The starting design was a 64-residue minibinder set against a transcription activator effector binding protein from the Terrabacteria group.

Target sequence: MNIEKCIVDSFIVIGKEGSTKDGDGFIEKLWDDANSHFNEVSHLAKKDDNGNLLGIWGVMSDFSHSFNPWENDFSQGLYLAGVECLDGSEAPLGWTKWVVPGYEYIYVENENNDTFQNVIKYLQENNITLAGAVHDFNCPETGKGYMFFPIRRLSN

Starting binder: MPFDFLEAQLEESGKEEAKKEFKKEVEKYLKEFKKEGGTSIQRERQYIQLMNELIALYAKLKKK

This is the structural model for those sequences.
Amino acid sequence: MNIEKCIVDSFIVIGKEGSTKDGDGFIEKLWDDANSHFNEVSHLAKKDDNGNLLGIWGVMSDFSHSFNPWENDFSQGLYLAGVECLDGSEAPLGWTKWVVPGYEYIYVENENNDTFQNVIKYLQENNITLAGAVHDFNCPETGKGYMFFPIRRLSN
Amino acid sequence: MPFDFLEAQLEESGKEEAKKEFKKEVEKYLKEFKKEGGTSIQRERQYIQLMNELIALYAKLKKK
């Protein structure tokens, strides 16, 4: 497991919001909904020079939209299935905008189903407390996916 | 889902065979995923892993 660090300033994600209270399979349903209507927001999405989406994000938050970690052993909270968007973007009807706070992160490539727990164990062993909810990130340009673990919230 | 957008990107790049392959794999993997159960947290993690695999396939097919 290759652990890396970075600082990412606040950014906008527009997507389909749901809750663990919506039942099993709610994340798949959010992505299906976003896929079926993506033309409604594709013009807002940040893209690289090759026209790829800059980032596909599964953003998580506690129920208060405060970006705290999921509660009850990471089993309860909110999820936003979306894409990174241009500064100043607003969500059209049927979509939700989250302004993700700036954080310092530990991030790892999402290699298997054990990656999350392995990183949580690493944080515990090193006395690092999560500063916010974990996010999933996929980069269409490289085809790589990562899990981002906030370890310090930036002042802005 | 951005899968339809990714399919359109392959088509715009003139990669019609890659688009067909990607669409076929998306349909196959989503169908297999819907047949399986698990706890809520396990299912969410499994879906994210599935997305990563399909986006990796997209990136590979676009670079060909």
């Amino acid at each position: 497991m290759n652990i890396e660090k970075c600082i990412v300033d606040s950014f906008i994600v527009i997507g389909k919001e749901g809750s663990t209270k919506d039942g099993d399979g709610f994340i798949e349903k959010l992505w299906d909904d976003a896929n079926s209507h993506f033309n409604e927001v594709s013009h807002l999405a940040k893209k690289d020079d090759n026209g790829n989406l800059l980032g596909i994000w599964g953003v998580m938050s506690d129920f208060s939209h405060s970006f705290n970690p999921w509660e009850n052993d990471f089993s309860q909270g909110l999820y936003l299935a979306g894409v990174e968007c241009l500064d100043g973007s607003e969500a059209p009807l049927g979509w939700t905008k989250w302004v993700v706070p700036g954080y310092e992160y530990i991030y790892v490539e999402n290699e298997n189903n054990d990656t999350f727990q392995n990183v949580i164990k690493y944080l515990q062993e090193n006395n690092i407390t999560l500063a916010g909810a974990v996010h999933d990130f996929n980069c269409p340009e490289t085809g790589k996916g990562y899990m981002f673990f906030p370890i310090r919230r930036l002042s802005n | 889902m951005p899968f339809d957008f990714l399919e359109a990107q392959l088509e715009e790049s003139g990669k019609e065979e890659a688009k067909k392959e990607f669409k076929k794999e998306v349909e196959k993997y989503l169908k297999e995923f819907k047949k399986e159960g698990g706890t809520s947290i396990q299912r969410e993690r499994q879906y994210i892993q599935l997305m990563n695999e399909l986006i990796a396939l997209y990136a590979k097919l676009k670079k060909k």

The binder's third helix made most of the contacts, running from the target's Ile27 and Trp31 across Asp136 and Asn138 to the loop around Pro140. Its first helix reached the target's Phe38 and Leu53. Every structure and effect on binding here was computed, not measured.

## Design 1: A59P

The binder's Ala59 grazed the target's Pro140 to Gly143. Mutating it to proline loosened the predicted hold, and no reliable pose emerged. Proline lacks a backbone NH and probably disrupted the third helix.

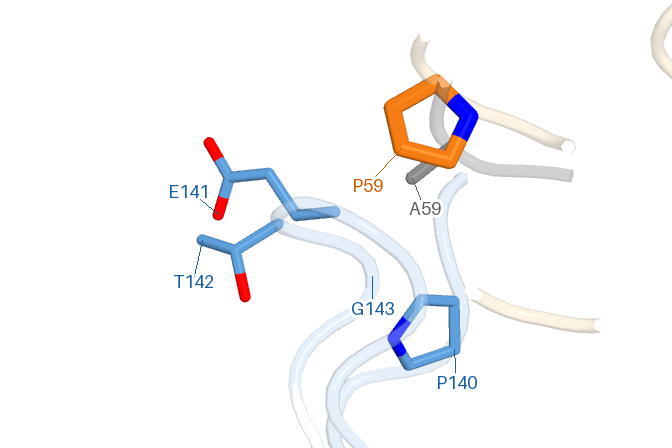
A59P beside target Pro140 to Gly143, with the old side chain gray, the new one orange and target residues blue. Only one of the repeated predictions is pictured each time, with dashes for its possible hydrogen bonds; only those that persist from model to model count as bonds in the text.

## Design 2: M1R, R45Y, A56I

Met1 brushed the target's Asp32, Asn35 and Ser36, while Arg45 rested on its Phe116 and Ala56 on its Gly143. The triple mutant was predicted to underperform the current lead, still the starting design. Its placement was uncertain, leaving the cause open.

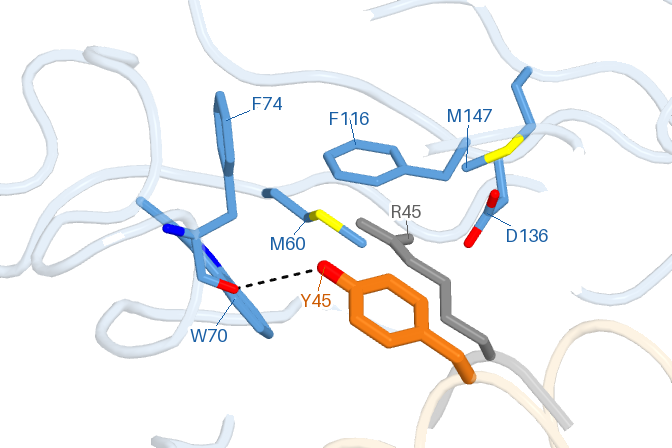
R45Y with target residues including Phe116 and Asp136.

## Design 3: Y58M

Tyr58 hydrogen-bonded to the target's Asn52 and lay against its Pro140. Benchmarked against the current lead, Y58M ranked lower for predicted binding, without a dependable pose. Methionine offers neither a hydroxyl nor a flat ring, and both may matter here.

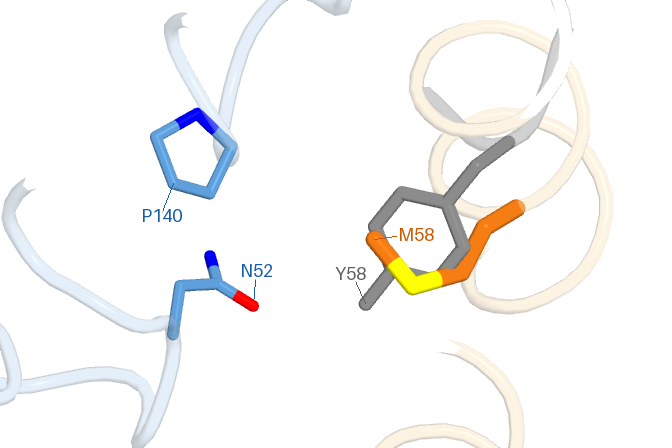
Y58M with target Asn52 and Pro140.

## Design 4: I48Y, M51E, K62F

Ile48 sat against the target's Asp136, Met51 covered its Trp31, and Lys62 hydrogen-bonded to its Asn52. These mutations weakened the modelled grip and left the pose unresolved. Putting a charge against tryptophan may have been costly, though any of the three could be responsible.

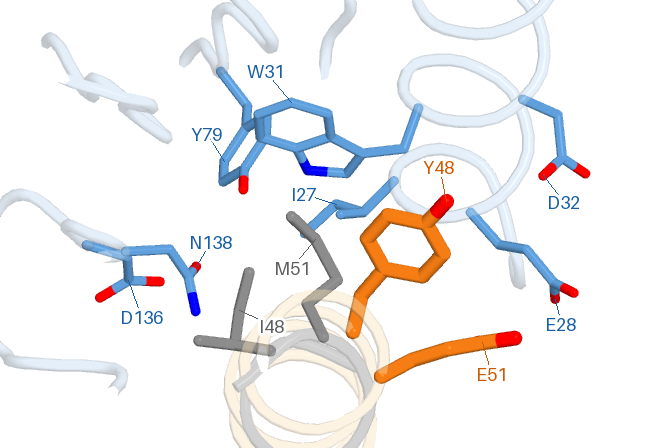
I48Y and M51E near target Trp31, Asp136 and Asn138.

## Design 5: L6R, I55D

Leu6 had no consistent target contact, while Ile55 leaned on the target's Asn138. This binder was expected to fall far short of the current lead and could not be placed reliably. Burying aspartate is a plausible penalty, but arginine may have contributed.

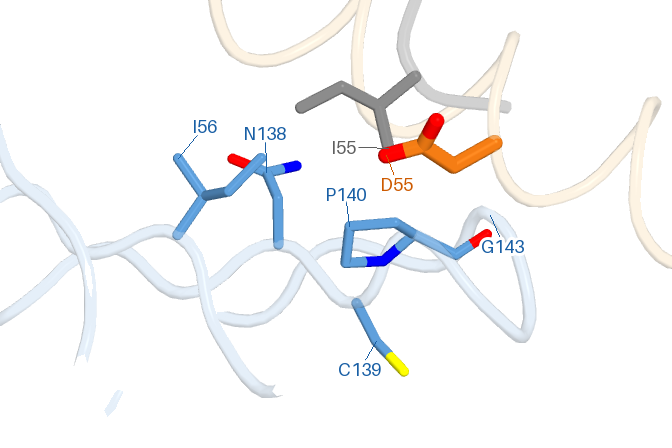
I55D, overlaid on the earlier design's pose, near target Asn138, Pro140 and Gly143.

## Design 6: Y47I

Tyr47 lay across the target's Glu28 and Trp31. Next to the current lead, Y47I ranked lower for computed binding, with no settled pose. A short, branched side chain probably covers this helical surface less well than an aromatic ring.

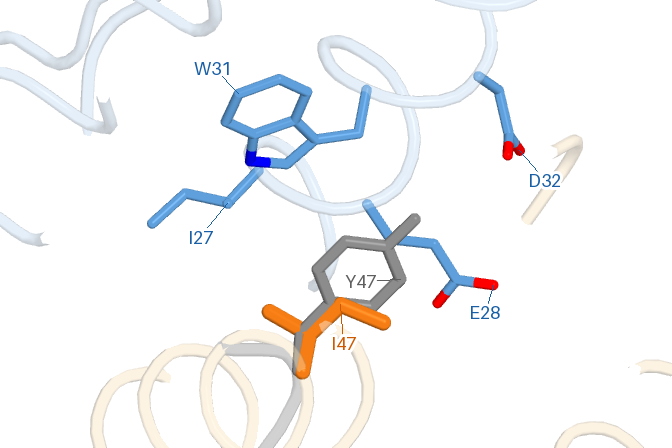
Y47I with target Glu28 and Trp31.

## Design 7: Q9Y, E44K

Gln9 hydrogen-bonded to the backbone of the target's Gly51, and Glu44 nestled against its Phe26 and Ile27. The pair left the predicted hold far looser and the pose uncertain. Reversing the charge at 44 may have hurt, as may the ring at 9.

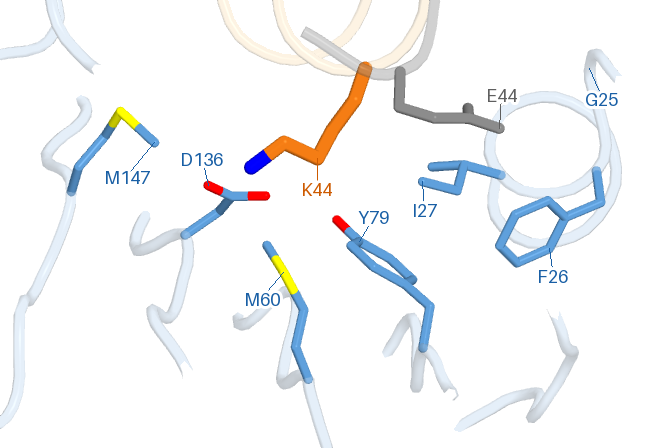
E44K near target Gly25, Phe26 and Ile27.

## Design 8: F5M

Phe5 touched the target's Phe38 and Leu53. The binder with F5M was predicted to outbind the current lead and replaced it. Methionine kept those contacts and added the target's Asn35, Ile56 and Val83, suggesting that a flexible chain fits this largely hydrophobic pocket better than a rigid ring.

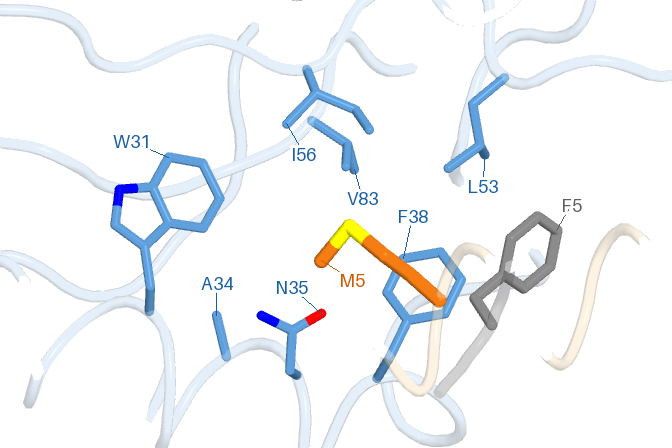
F5M among target Asn35, Phe38, Leu53, Ile56 and Val83.

## Design 9: Q49L

Gln49 rested on the target's Asn112. Against the current lead, Q49L ranked higher for predicted binding and was carried forward. Leucine spread across the target's Asn110, Asn112 and Asn113, and the binder's Asn52 gained a hydrogen bond to the Asn110 backbone. Even this polar loop apparently rewarded nonpolar packing.

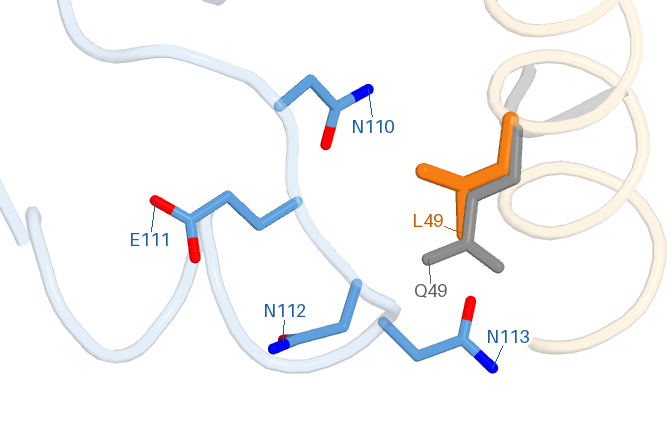
Q49L beside target Asn110 to Asn113.

## Design 10: P2I, L49N

Pro2 made a backbone hydrogen bond to the target's Asn35, and Leu49 covered the asparagine-rich loop. Mutating both slackened the modelled hold. Asn49 hydrogen-bonded to the target's Asn110 and Asn113, but Ile2 only skimmed Asn35 and the binder's Asn52 lost its bond to the Asn110 backbone. The new bonds seemingly could not offset the losses.

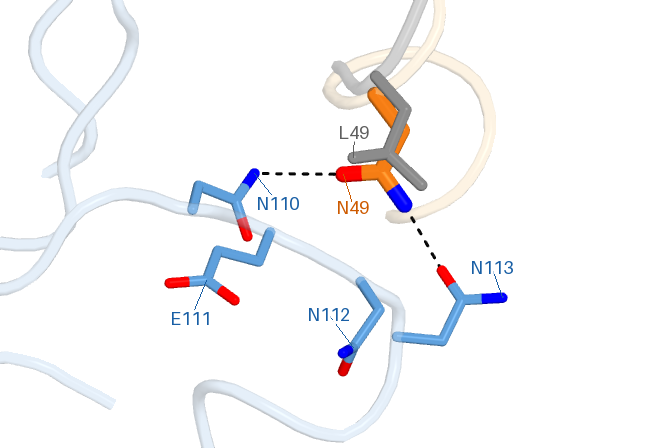
L49N beside target Asn110 to Asn113.

## Design 11: Q42Y, E44H, N52T

Gln42 grazed the target's Asn113, Glu44 hydrogen-bonded to its backbone from Gly25 to Ile27, and the binder's Asn52 bonded to the Asn110 backbone. This variant was predicted to trail the current lead badly. Tyr42 settled on Asn113 and Thr52 bonded to the target's Asn138, but His44 lost the backbone bonds. A carboxylate suits backbone NH groups, so that loss is a likely contributor.

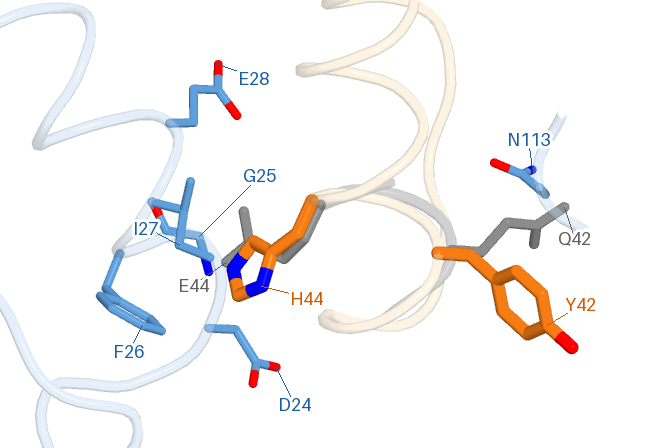
E44H and Q42Y with target Gly25 to Ile27 and Asn113.

## Design 12: F3E, L6F

Phe3 made only light contact with the target's Asn35, as did Leu6 with its Ile56. Compared with the current lead, the double mutant ranked far lower for computed binding and had no trustworthy pose. Such faint contacts do not explain the drop.

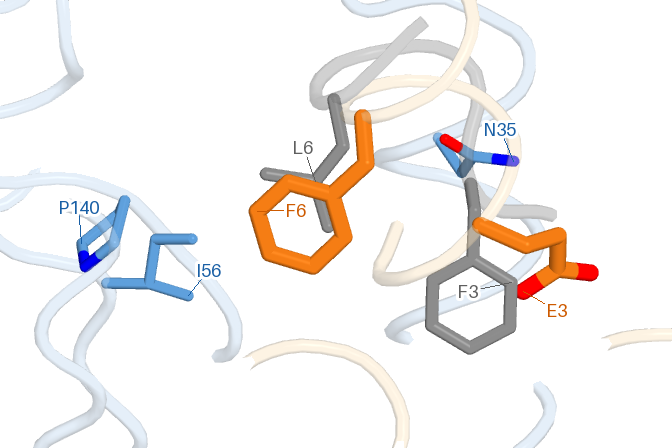
L6F and F3E near target Asn35, Ile56 and Pro140.

## Design 13: Q9M, T39N

Gln9 now lay against the target's Leu53, while Thr39 had no lasting target contact. These mutations made the predicted hold far tighter, and both entered the current lead. Met9 touched the target's Lys47 as well as Leu53, Asn39 stayed clear, and the binder's Met1 and Met5 gained backbone hydrogen bonds. Better seating of the first helix is a plausible reason, though neither mutation was tried alone.

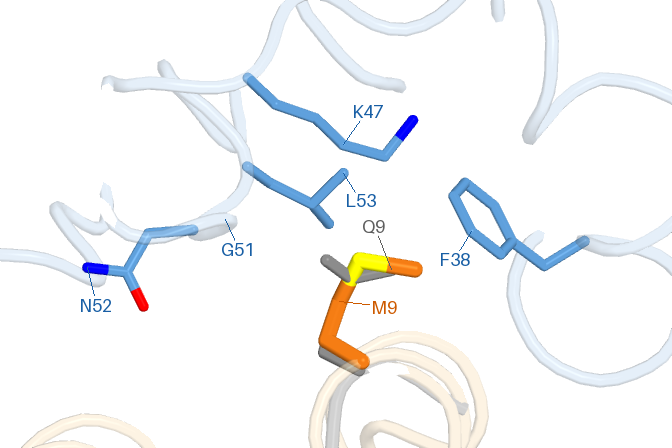
Q9M near target Phe38, Lys47 and Leu53.

## Design 14: K62N

Lys62 hydrogen-bonded to the target's Asn52 and the backbone of its Asn50. The binder with K62N was expected to bind less well than the current lead. Asparagine only brushed that Asn52, and is probably too short to bridge to the loop as lysine did.

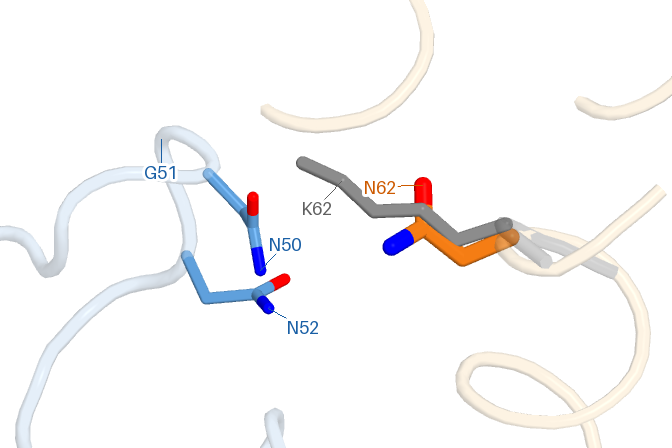
K62N beside target Asn50, Gly51 and Asn52.

## Design 15: M5E, A56E, K62L

Met5 filled the pocket by the target's Phe38, Ala56 shared a backbone hydrogen bond with its Gly143, and Lys62 held its Asn50 and Asn52. Set against the current lead, this variant ranked far lower for predicted binding, with its pose undetermined. Charge in a hydrophobic pocket and the loss of lysine's amine are both suspects.

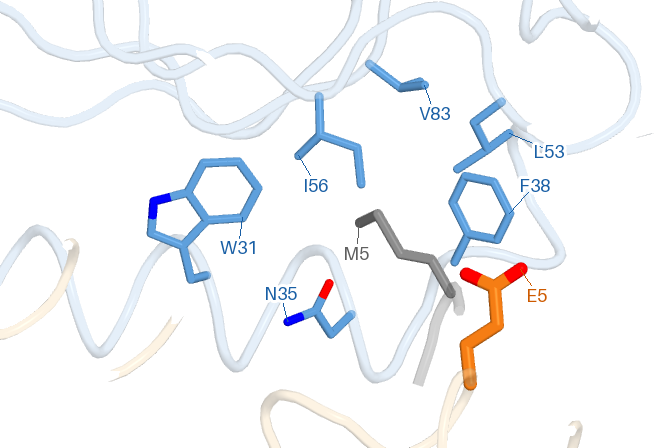
M5E among target Phe38, Leu53, Ile56 and Val83.

## Design 16: F3H, I55V, A59S

Phe3 touched the target's Ile56 and made a backbone hydrogen bond to its Asn35. Ile55 lay along the target's stretch from Asn138 to Lys144, which Ala59 just reached. Together the mutations tightened the modelled hold, giving a new current lead.

His3 only grazed Asn35, and Val55 kept Asn138 and Gly143. Ser59 hydrogen-bonded to the target backbone at Pro140, Glu141 and Gly143, and the binder's Lys63 also reached Glu141. A small hydroxyl seems well suited to this turn, although the three mutations share the credit.

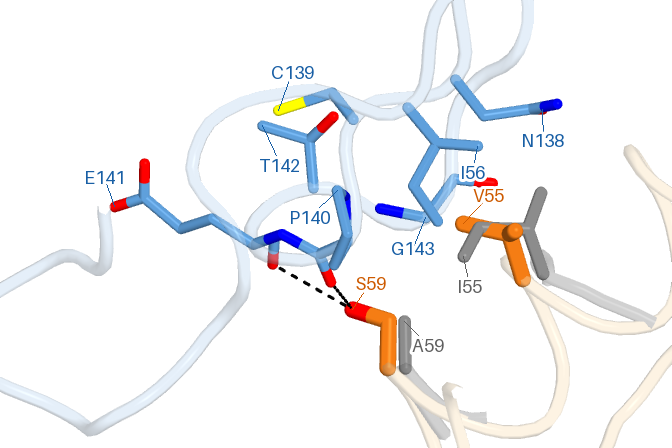
I55V and A59S against target Asn138 to Gly143.

## Design 17: M1H

Met1 sat loosely by the target's Asp32, Asn35 and Ser36. The binder with M1H roughly matched the current lead in predicted binding and was not kept. His1 made a backbone hydrogen bond to Asp32 and salt bridges appeared elsewhere, but the added contacts brought no clear benefit.

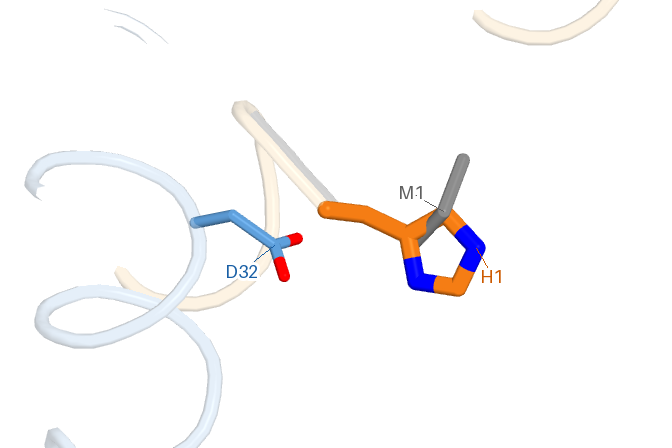
M1H with target Asp32.

## Design 18: R45S, V55S

Arg45 leaned on the target's Asn113, and Val55 on its Asn138 and Gly143. Relative to the current lead, the double serine variant ranked far lower for computed binding. Ser45 hydrogen-bonded to Asn113 and Ser55 to Asn138, but the binder's Asn52 lost its bond to the target's Asn110, and Ser59 its bond to Pro140. Small polar groups probably could not replace the lost packing.

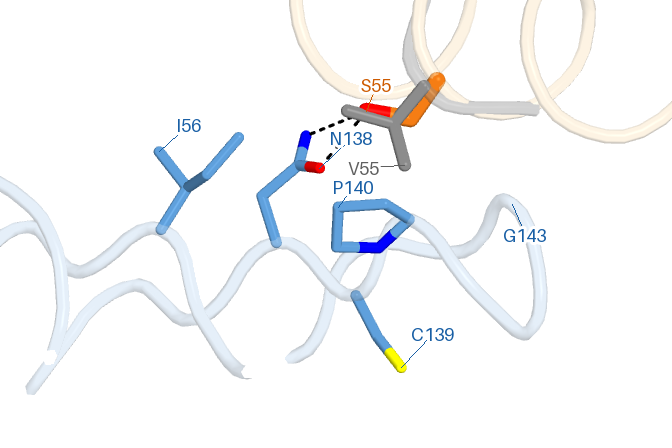
V55S near target Asn138, Pro140 and Gly143.

## What the target wants

Design 16 was the best overall, carrying F3H, F5M, Q9M, T39N, Q49L, I55V and A59S. It was predicted to bind far better than the start, with a confidently modelled interface.

Final binder: MPHDMLEAMLEESGKEEAKKEFKKEVEKYLKEFKKEGGNSIQRERQYILLMNELVALYSKLKKK

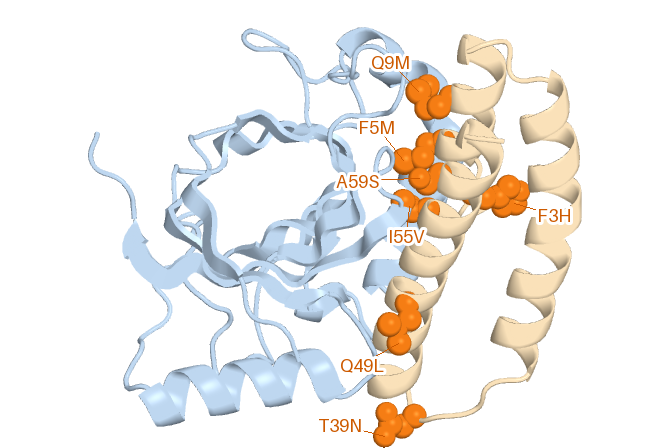
The final complex, with the target pale blue, the binder pale orange and side chains that differ from the start as orange spheres.

On the binder's first helix, the predictions favor flexible hydrophobic side chains: methionine at 5 and probably at 9, against the target's Phe38 and Leu53. On the third, they favor Tyr47 and Met51 over the target's Trp31, leucine at 49 on the asparagine-rich loop, a branched nonpolar residue at 55, and Tyr58 against the target's Pro140.

The favored polar residues often reach the target's backbone: Glu44 near Ile27, Ser59 in the turn after Pro140, and the long Lys62 at Asn50. The binder's Asn52 links the target's Asn110 and Asn138.

The predictions argue against proline at 59, losing the ring at 47 or 58, and shortening Lys62. More tentatively, since these changes came in combinations, they discourage charge at 5, 51 or 55, replacing Leu6 or Glu44, and trading packing at 45, 49 or 55 for hydrogen bonds from short side chains.